Client: What is the starting design, and how does it sit? The target is a DUF4219 domain-containing protein from Pentapetalae, possibly just one domain of it: MAVENNFVQPAIPKFDGHYDHWSMLMENFLRSKEYWSLVETGVPAAAEGVELTEAQQKTIADQKLKDLKVKNYLFQAIDRTIMETILNRDTAKHIWDSMKQKYQGSTRVKRAQLQALRKEFEVLQMKEGESVDAYFARTLIIANKMKIHGENMQQVVIIEKILRSMTSRFDYVVCSVEESNNLDILTIDELQSSLLEAVELMEFLEEEAEEEADKHSTKL

The starting binder is a 66-residue miniprotein: MSPREKRRLLRRLSPLIRYLKYRLDRQFRKIKAAGSGASPEDRRLFTSLFQRLQEAVKRYKRVKAQ

Computed backbone of the complex, before any changes:
Amino acid sequence: MAVENNFVQPAIPKFDGHYDHWSMLMENFLRSKEYWSLVETGVPAAAEGVELTEAQQKTIADQKLKDLKVKNYLFQAIDRTIMETILNRDTAKHIWDSMKQKYQGSTRVKRAQLQALRKEFEVLQMKEGESVDAYFARTLIIANKMKIHGENMQQVVIIEKILRSMTSRFDYVVCSVEESNNLDILTIDELQSSLLEAVELMEFLEEEAEEEADKHSTKL
Amino acid sequence: MSPREKRRLLRRLSPLIRYLKYRLDRQFRKIKAAGSGASPEDRRLFTSLFQRLQEAVKRYKRVKAQ
Repeated sequence: MAVENNFVQPAIPKFDGHYDHWSMLMENFLRSKEYWSLVETGVPAAAEGVELTEAQQKTIADQKLKDLKVKNYLFQAIDRTIMETILNRDTAKHIWDSMKQKYQGSTRVKRAQLQALRKEFEVLQMKEGESVDAYFARTLIIANKMKIHGENMQQVVIIEKILRSMTSRFDYVVCSVEESNNLDILTIDELQSSLLEAVELMEFLEEEAEEEADKHSTKL
Repeated sequence: MSPREKRRLLRRLSPLIRYLKYRLDRQFRKIKAAGSGASPEDRRLFTSLFQRLQEAVKRYKRVKAQ
């Protein structure tokens, strides 16, 4: 049980599995004690072949003492079982960098997020009445999120997905694009421009068919 | 362009557009029925019909706007 007074020391932030939040709290804690440089840049080391002055030796020794203090804070903040998985615990910086590598945006969470995005991309279809621009925007948002999560997605994969998932209204246009282009070198902007031109053709043909139906309605 | 020439051109372009659309529909069904077995000649004809239809519609719109 802690005794509360005007000079309450902040508690050491405990790692709870949420690295981004924990690392922010731990950084603030270490900054408040003026120790953050030992994590950020580490203990200064002599350049090879350079003889240190007595003053330089004392500075490095003081920094090593501070590093030991920061290591002790990290030992208290991190569960023993997690600490045992860290291969290099020589300095506070090594411990910190290992935690960052292991837990920044947890690998399991990142894999689950990427798998959800892959499923969303797979089932994505152009909606009835959706504009070409809106359809491209939805598709590219998902593709870009997948790239941020580490998916290596070639442009041709995106183009092929766009073409096969368009509504049947575009069947002639999709066929024309596939027959008249090398999809391996076609850009997304070129495809979007071609599809927008095709919308103008399709609107004309639909308007023409409506006018012909109106003229022939008396025959039926 | 005179109003009379405009009307004559539009009256000639409309049947051409309907004919090209009809031909394009037939060629599309042929390619889809053949799948991966569609000949290069059949595929080039489809592309040609599509381009000719686009050009005819562009010309129709240009004439109508004058």

Consultant: Every structure and outcome here is a computed prediction, with no assay behind it. The binder lays two helices against a helical patch of the target. From its first helix, Leu24, Asp25 and Phe28 gather around target Tyr172, while Ile17 and Lys21 meet target Phe204 and Leu205. Its second helix runs from Arg43, salt-bridged to target Glu179, through Phe46 and Phe50 near target Tyr172 and Ser176, to Leu53, Val57, Tyr60 and Lys61 along target Leu201 and Phe204.

Client: Were the binder to carry Gln51Tyr, how would it fare against the starting design?

Consultant: Likely on par, so the start stays. Neither glutamine nor tyrosine makes steady target contact from this second-helix position, so the ring seems to have nothing to work on.

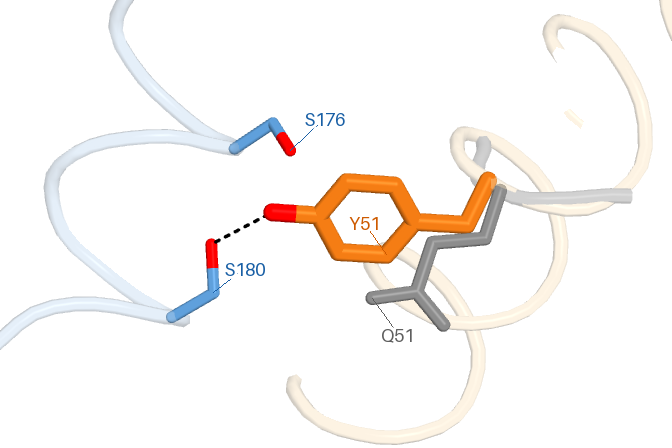
Gln51Tyr near target Ser176 and Ser180, with the old side chain gray, the new one orange and target residues blue. Here and below, any dashes link polar atoms that lie close in one sampled model; the text counts only contacts that most of the models share.

Client: Might the Thr47Ala variant be expected to bind more poorly?

Consultant: No, it should bind better, and it becomes the best design so far. On the second helix, threonine only grazes target Glu179 and Ser180, whereas alanine settles against Glu179. Alanine suits helices, and shedding threonine's branch may allow a closer fit.

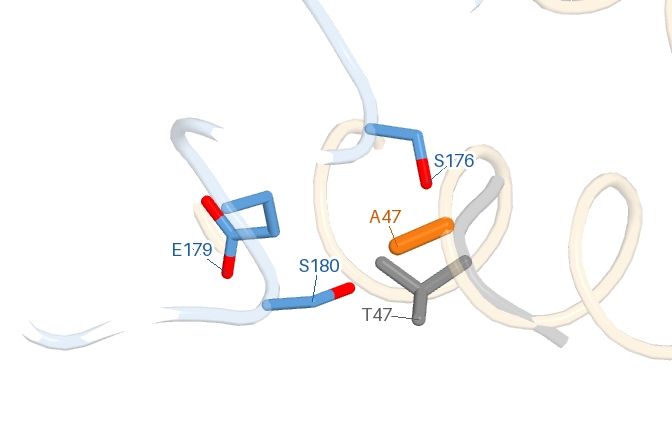
Thr47Ala with target Ser176, Glu179 and Ser180.

Client: Should Lys21His, added to that, be considered a gain in binding?

Consultant: No, it is predicted to lose binding, so Lys21 stays. Both side chains reach target Leu205 from the first helix, but binder Ala47 loses its contact with target Glu179. Lysine's flexible, charged chain may suit this acidic target better, though the local contacts don't show why.

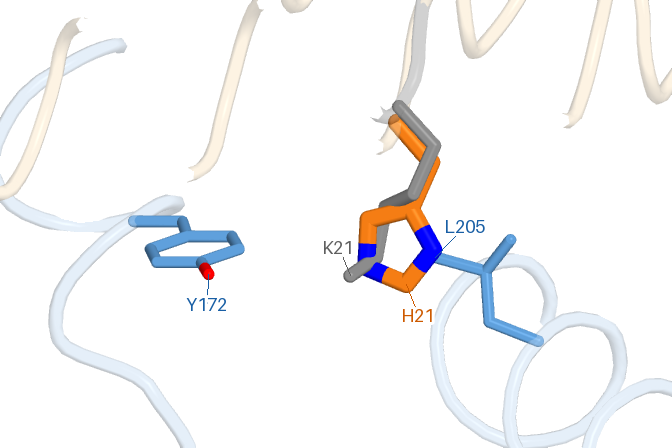
Lys21His with target Tyr172 and Leu205.

Client: Say we engineered Arg44Tyr and Gln54Tyr into the second helix. Gain, loss or no real change?

Consultant: A large predicted loss, and both are dropped. Binder Arg44 rests against target Glu179, while its replacement finds no steady partner. Binder Gln54 lies on target Leu201, while its replacement only brushes target Glu197. Binder Ala47 also leaves target Glu179, and binder Lys58 loses its salt bridge to Glu197. Stiff rings may fit poorly beside these acids, but the blame cannot be divided.

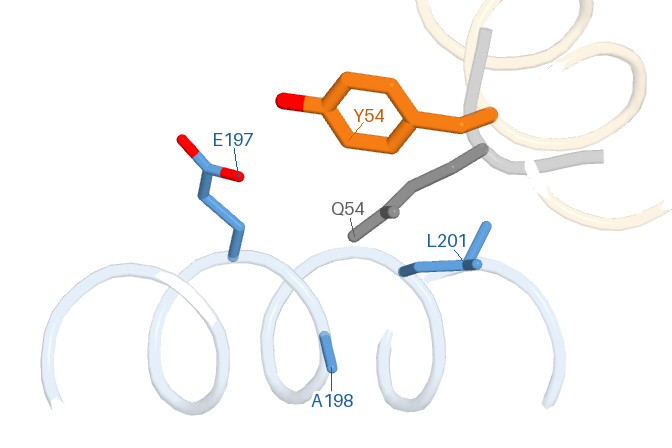
Gln54Tyr with target Glu197, Ala198 and Leu201.

Client: Does the Pro40Ala variant hold the target more tightly?

Consultant: Seemingly not; its predicted grip stays similar, and Pro40 remains. Early in the second helix, either residue just skims target Glu179, so little appears to depend on it.

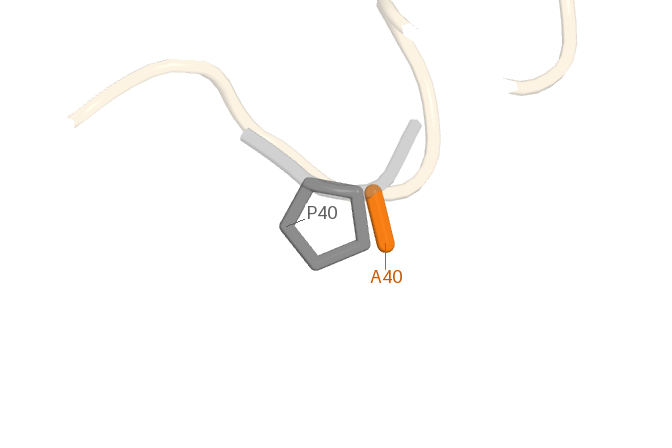
Pro40Ala, with no target residue close enough to be drawn.

Client: I'd welcome your opinion on whether Lys21His with Val57Ala pushes affinity up or down.

Consultant: Down, by prediction, so neither is kept. Binder His21 still meets target Leu205, and binder Ala47 again loses target Glu179. Binder Val57 spans target Leu201 and Phe204, but the shorter alanine reaches only Phe204. That thins the nonpolar packing, yet Lys21His fares worse on its own too, so alanine's cost is unclear.

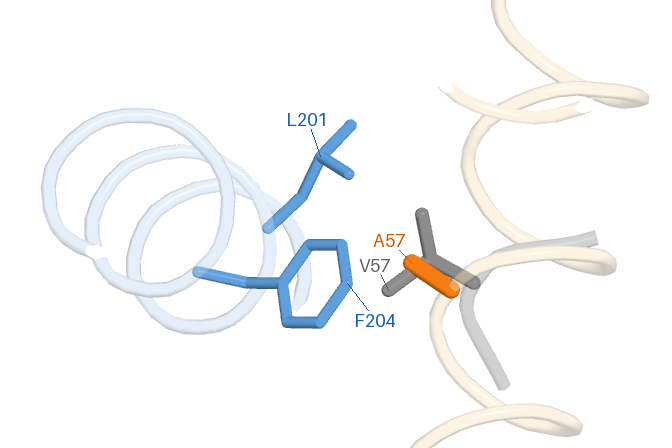
Val57Ala with target Leu201 and Phe204.

Client: How would a binder carrying Tyr60Phe compare with the best design so far?

Consultant: Likely level with it, so Tyr60 stays. Both rings lie against target Phe204 from late in the second helix, suggesting that the hydroxyl adds little.

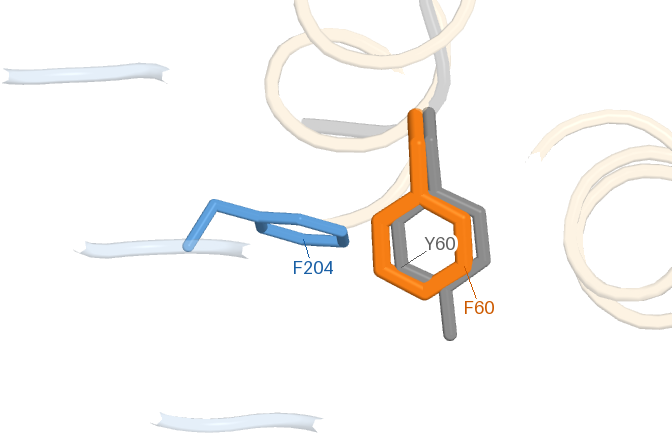
Tyr60Phe with target Phe204.

Client: Might Lys21His together with Gln51Tyr be expected to bind more poorly?

Consultant: Yes, poorer binding is expected, and the pair is set aside. Binder His21 keeps target Leu205, Tyr51 gives up glutamine's faint touch on target Ser180, and binder Ala47 slips off target Glu179. The earlier single replacements point to histidine as the likelier cause.

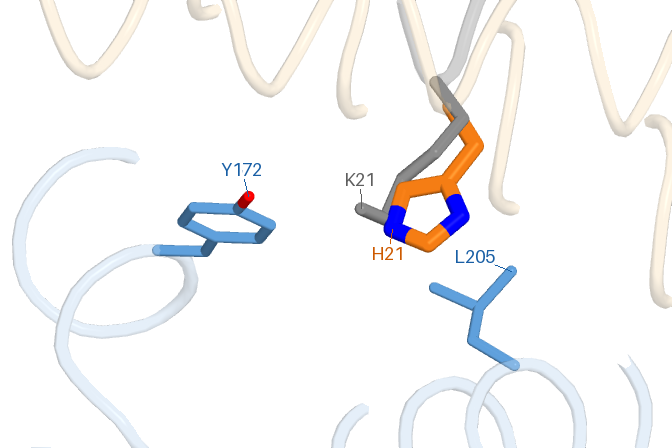
Lys21His with target Tyr172 and Leu205.

Client: Would Phe50Ser count as a gain in binding?

Consultant: No, it is predicted to lose a great deal and is not kept. Binder Phe50 sits mid-interface among target Tyr172, Val173, Ser176 and Leu201. Serine offers only a hydrogen bond to Ser176. Binder Asp25 loses its hydrogen bond to target Tyr172, and binder Gln54 trades packing on target Leu201 for a hydrogen bond to Glu197. Binder Arg18 gains a salt bridge to target Glu212, but these polar links apparently cannot replace the ring.

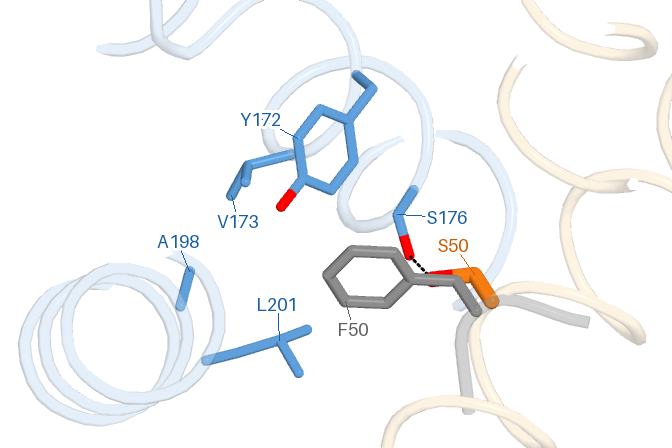
Phe50Ser with target Tyr172, Val173, Ser176, Ala198 and Leu201.

Client: Say we put in Phe50Leu. Gain, loss or no real change?

Consultant: A large loss in the prediction, so Phe50 stays. Of the ring's target partners, leucine keeps only Val173, and binder Ala47 parts from target Glu179. Being hydrophobic is seemingly not enough; this spot appears to need a ring's breadth and reach.

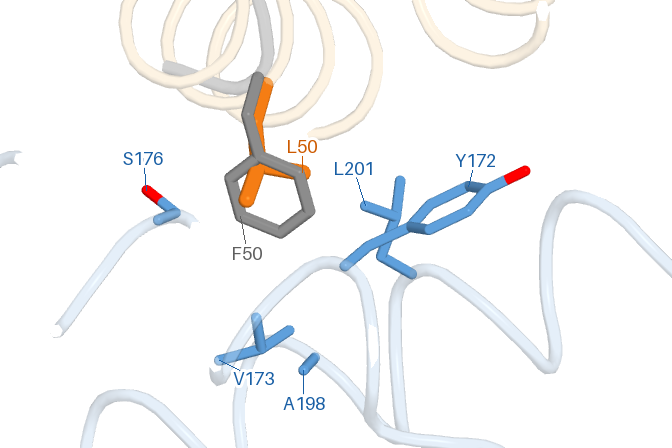
Phe50Leu with target Tyr172, Val173, Ser176, Ala198 and Leu201.

Client: Does the Phe28Leu variant hold on more tightly?

Consultant: Seemingly not; its predicted grip loosens greatly, and the replacement is dropped. Like phenylalanine, leucine meets target Asp171 and Tyr172 from the first helix. Binder Ile31 gains target Cys175 and binder Lys32 forms a salt bridge with Asp171, while binder Gln54 loses target Leu201. These contacts don't explain so large a drop, though a flat ring may fit Tyr172 better.

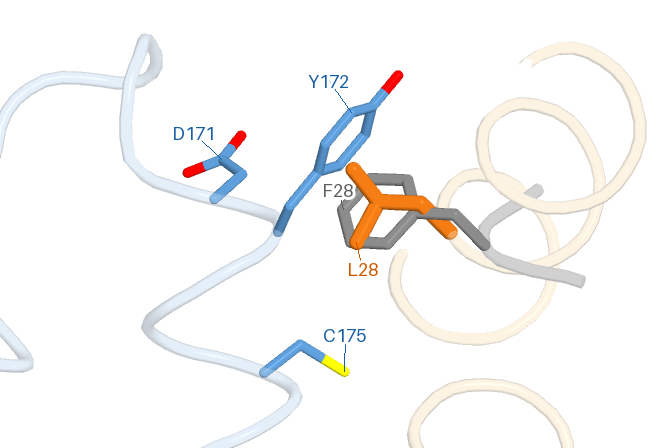
Phe28Leu with target Asp171, Tyr172 and Cys175.

Client: In your opinion, does Ala47His push affinity up or down?

Consultant: Neither direction, the predictions suggest, so Ala47 remains. Histidine keeps alanine's contact with target Glu179, adds target Ser180 and hydrogen-bonds to target Ser176. There is evidently room for a larger residue, but the new polar contacts may only repay the cost of displacing water.

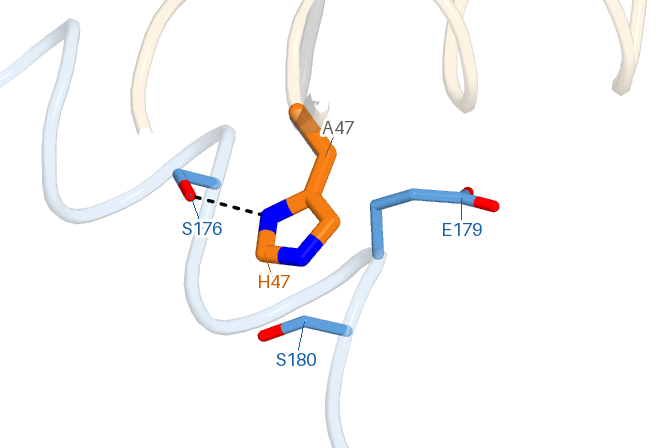
Ala47His with target Ser176, Glu179 and Ser180.

Client: Were the binder to carry Phe50Tyr and Gln66Leu, how would it fare?

Consultant: Likely better, and this becomes the best design so far. Binder Tyr50 keeps the ring's contacts with target Tyr172, Val173, Ser176 and Leu201, although binder Gln54 comes off Leu201. At the binder's tail, neither Gln66 nor Leu66 steadily touches the target. Location makes tyrosine the more plausible contributor, but neither replacement appears alone, and the contacts don't account for the gain.

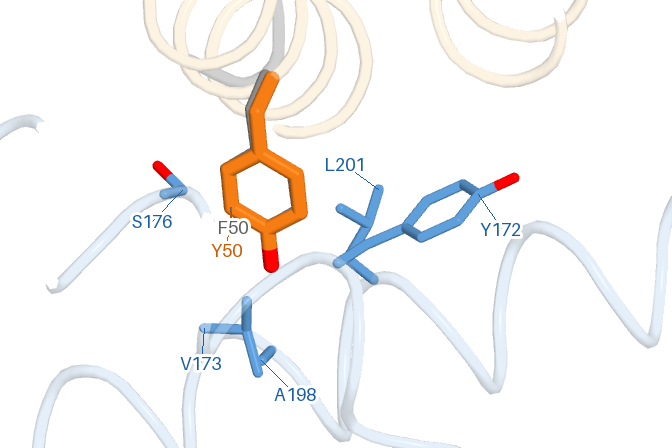
Phe50Tyr with target Tyr172, Val173, Ser176, Ala198 and Leu201.

Client: Might adding Arg44Lys and Phe46Leu be expected to weaken binding?

Consultant: Yes, weaker binding is expected, so both are dropped. Binder Lys44 rests on target Glu179, which arginine only grazes in the best design so far. Binder Leu46 keeps target Tyr172 and Cys175 but lacks the ring's contact with Ser176. Binder Ala47 picks up Ser176 and binder Leu53 gains target Leu205, while binder Asp25 loses its hydrogen bond to Tyr172 and binder Arg43 its packing on Glu179. The missing ring may unsettle this cluster, but either replacement could be responsible.

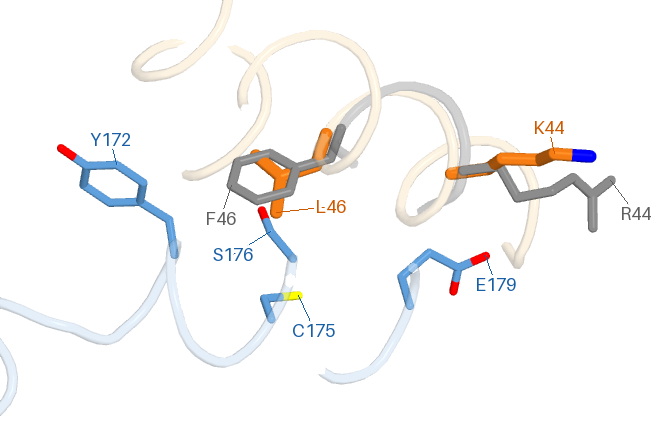
Phe46Leu and Arg44Lys with target Tyr172, Cys175, Ser176 and Glu179.

Client: Should Phe28Ala with Ala47Gln be considered a gain?

Consultant: No, the pair is predicted to lose heavily and is left behind. Binder Ala28 keeps target Tyr172 but loses Asp171, and binder Gln47 hardly reaches target Glu179. Binder Asp25 loses its hydrogen bond to Tyr172, while binder Tyr50 and Leu53 lose target Val173 and Leu201, respectively. Binder Arg18 gains a salt bridge to target Glu212, and binder Lys21 reaches Tyr172. Removing the ring is a plausible cause, given Phe28Leu, but this step cannot clear glutamine.

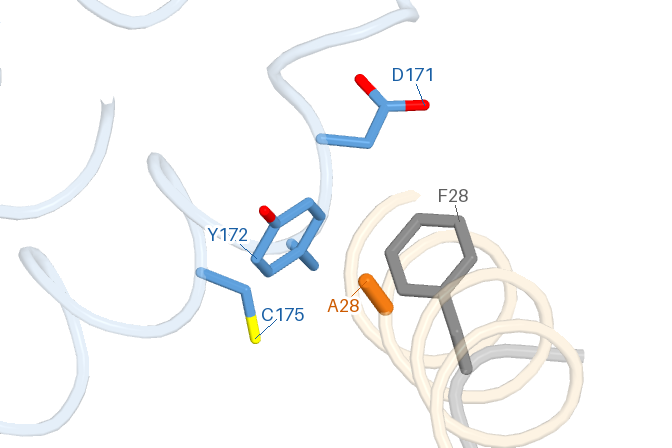
Phe28Ala with target Asp171, Tyr172 and Cys175.

Client: Say we engineered in Lys64Arg. Gain, loss or no real change?

Consultant: No real change is predicted, so Lys64 stays. Near the end of the second helix, lysine has no steady target partner and arginine just brushes target Phe204, probably too lightly to matter.

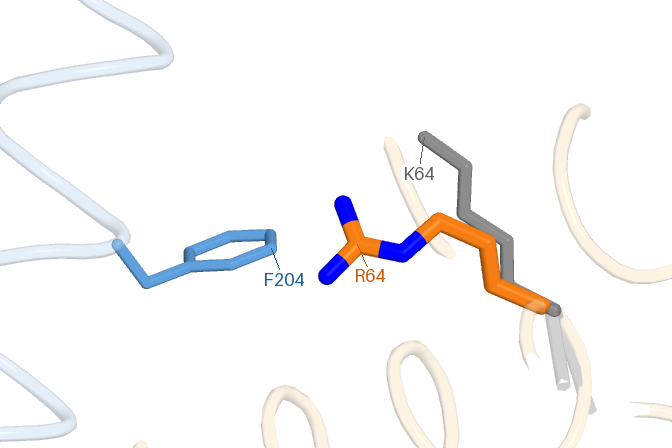
Lys64Arg with target Phe204.

Client: Which design is best overall?

Consultant: The one carrying Thr47Ala, Phe50Tyr and Gln66Leu. It is predicted to bind far better than the start, with a confidently modelled interface: MSPREKRRLLRRLSPLIRYLKYRLDRQFRKIKAAGSGASPEDRRLFASLYQRLQEAVKRYKRVKAL

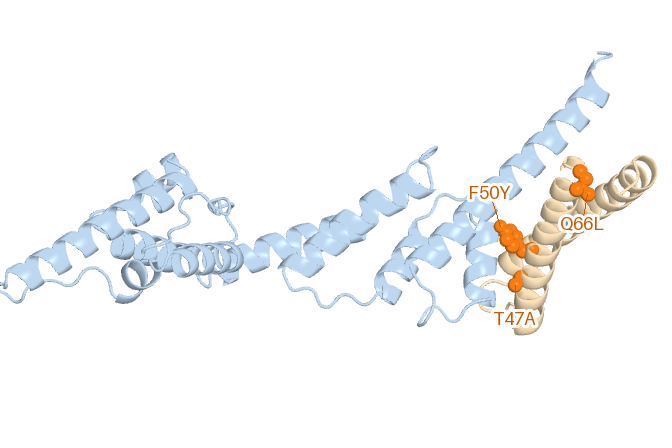
The whole final complex, with the target pale blue, the binder pale orange and side chains that differ from the start as orange spheres.

Client: So what does this target want from a binder?

Consultant: The predictions favor aromatic rings around target Tyr172. Binder position 50 needs a ring that also reaches target Val173, Ser176 and Leu201, with tyrosine in the best design. Position 28 favors phenylalanine, and so, less certainly, does position 46. Binder Leu24 and the hydrogen bond from Asp25 complete that cluster.

Along target Leu201 and Phe204, the best model uses binder Ile17, Leu53, Val57, Tyr60 and Lys61, with phenylalanine serving equally at 60. At the edges, binder Arg43 and Lys58 pair with target Glu179 and Glu197, though neither is varied here. Lysine is favored over histidine at binder position 21, and alanine over threonine at 47, where histidine is also tolerated. The replacements at 40, 51 and 64 make little predicted difference.

The predictions argue against leucine or small residues at binder positions 28 and 50, against tyrosines at 44 and 54 together, and against relying on new polar contacts to make up for a lost ring.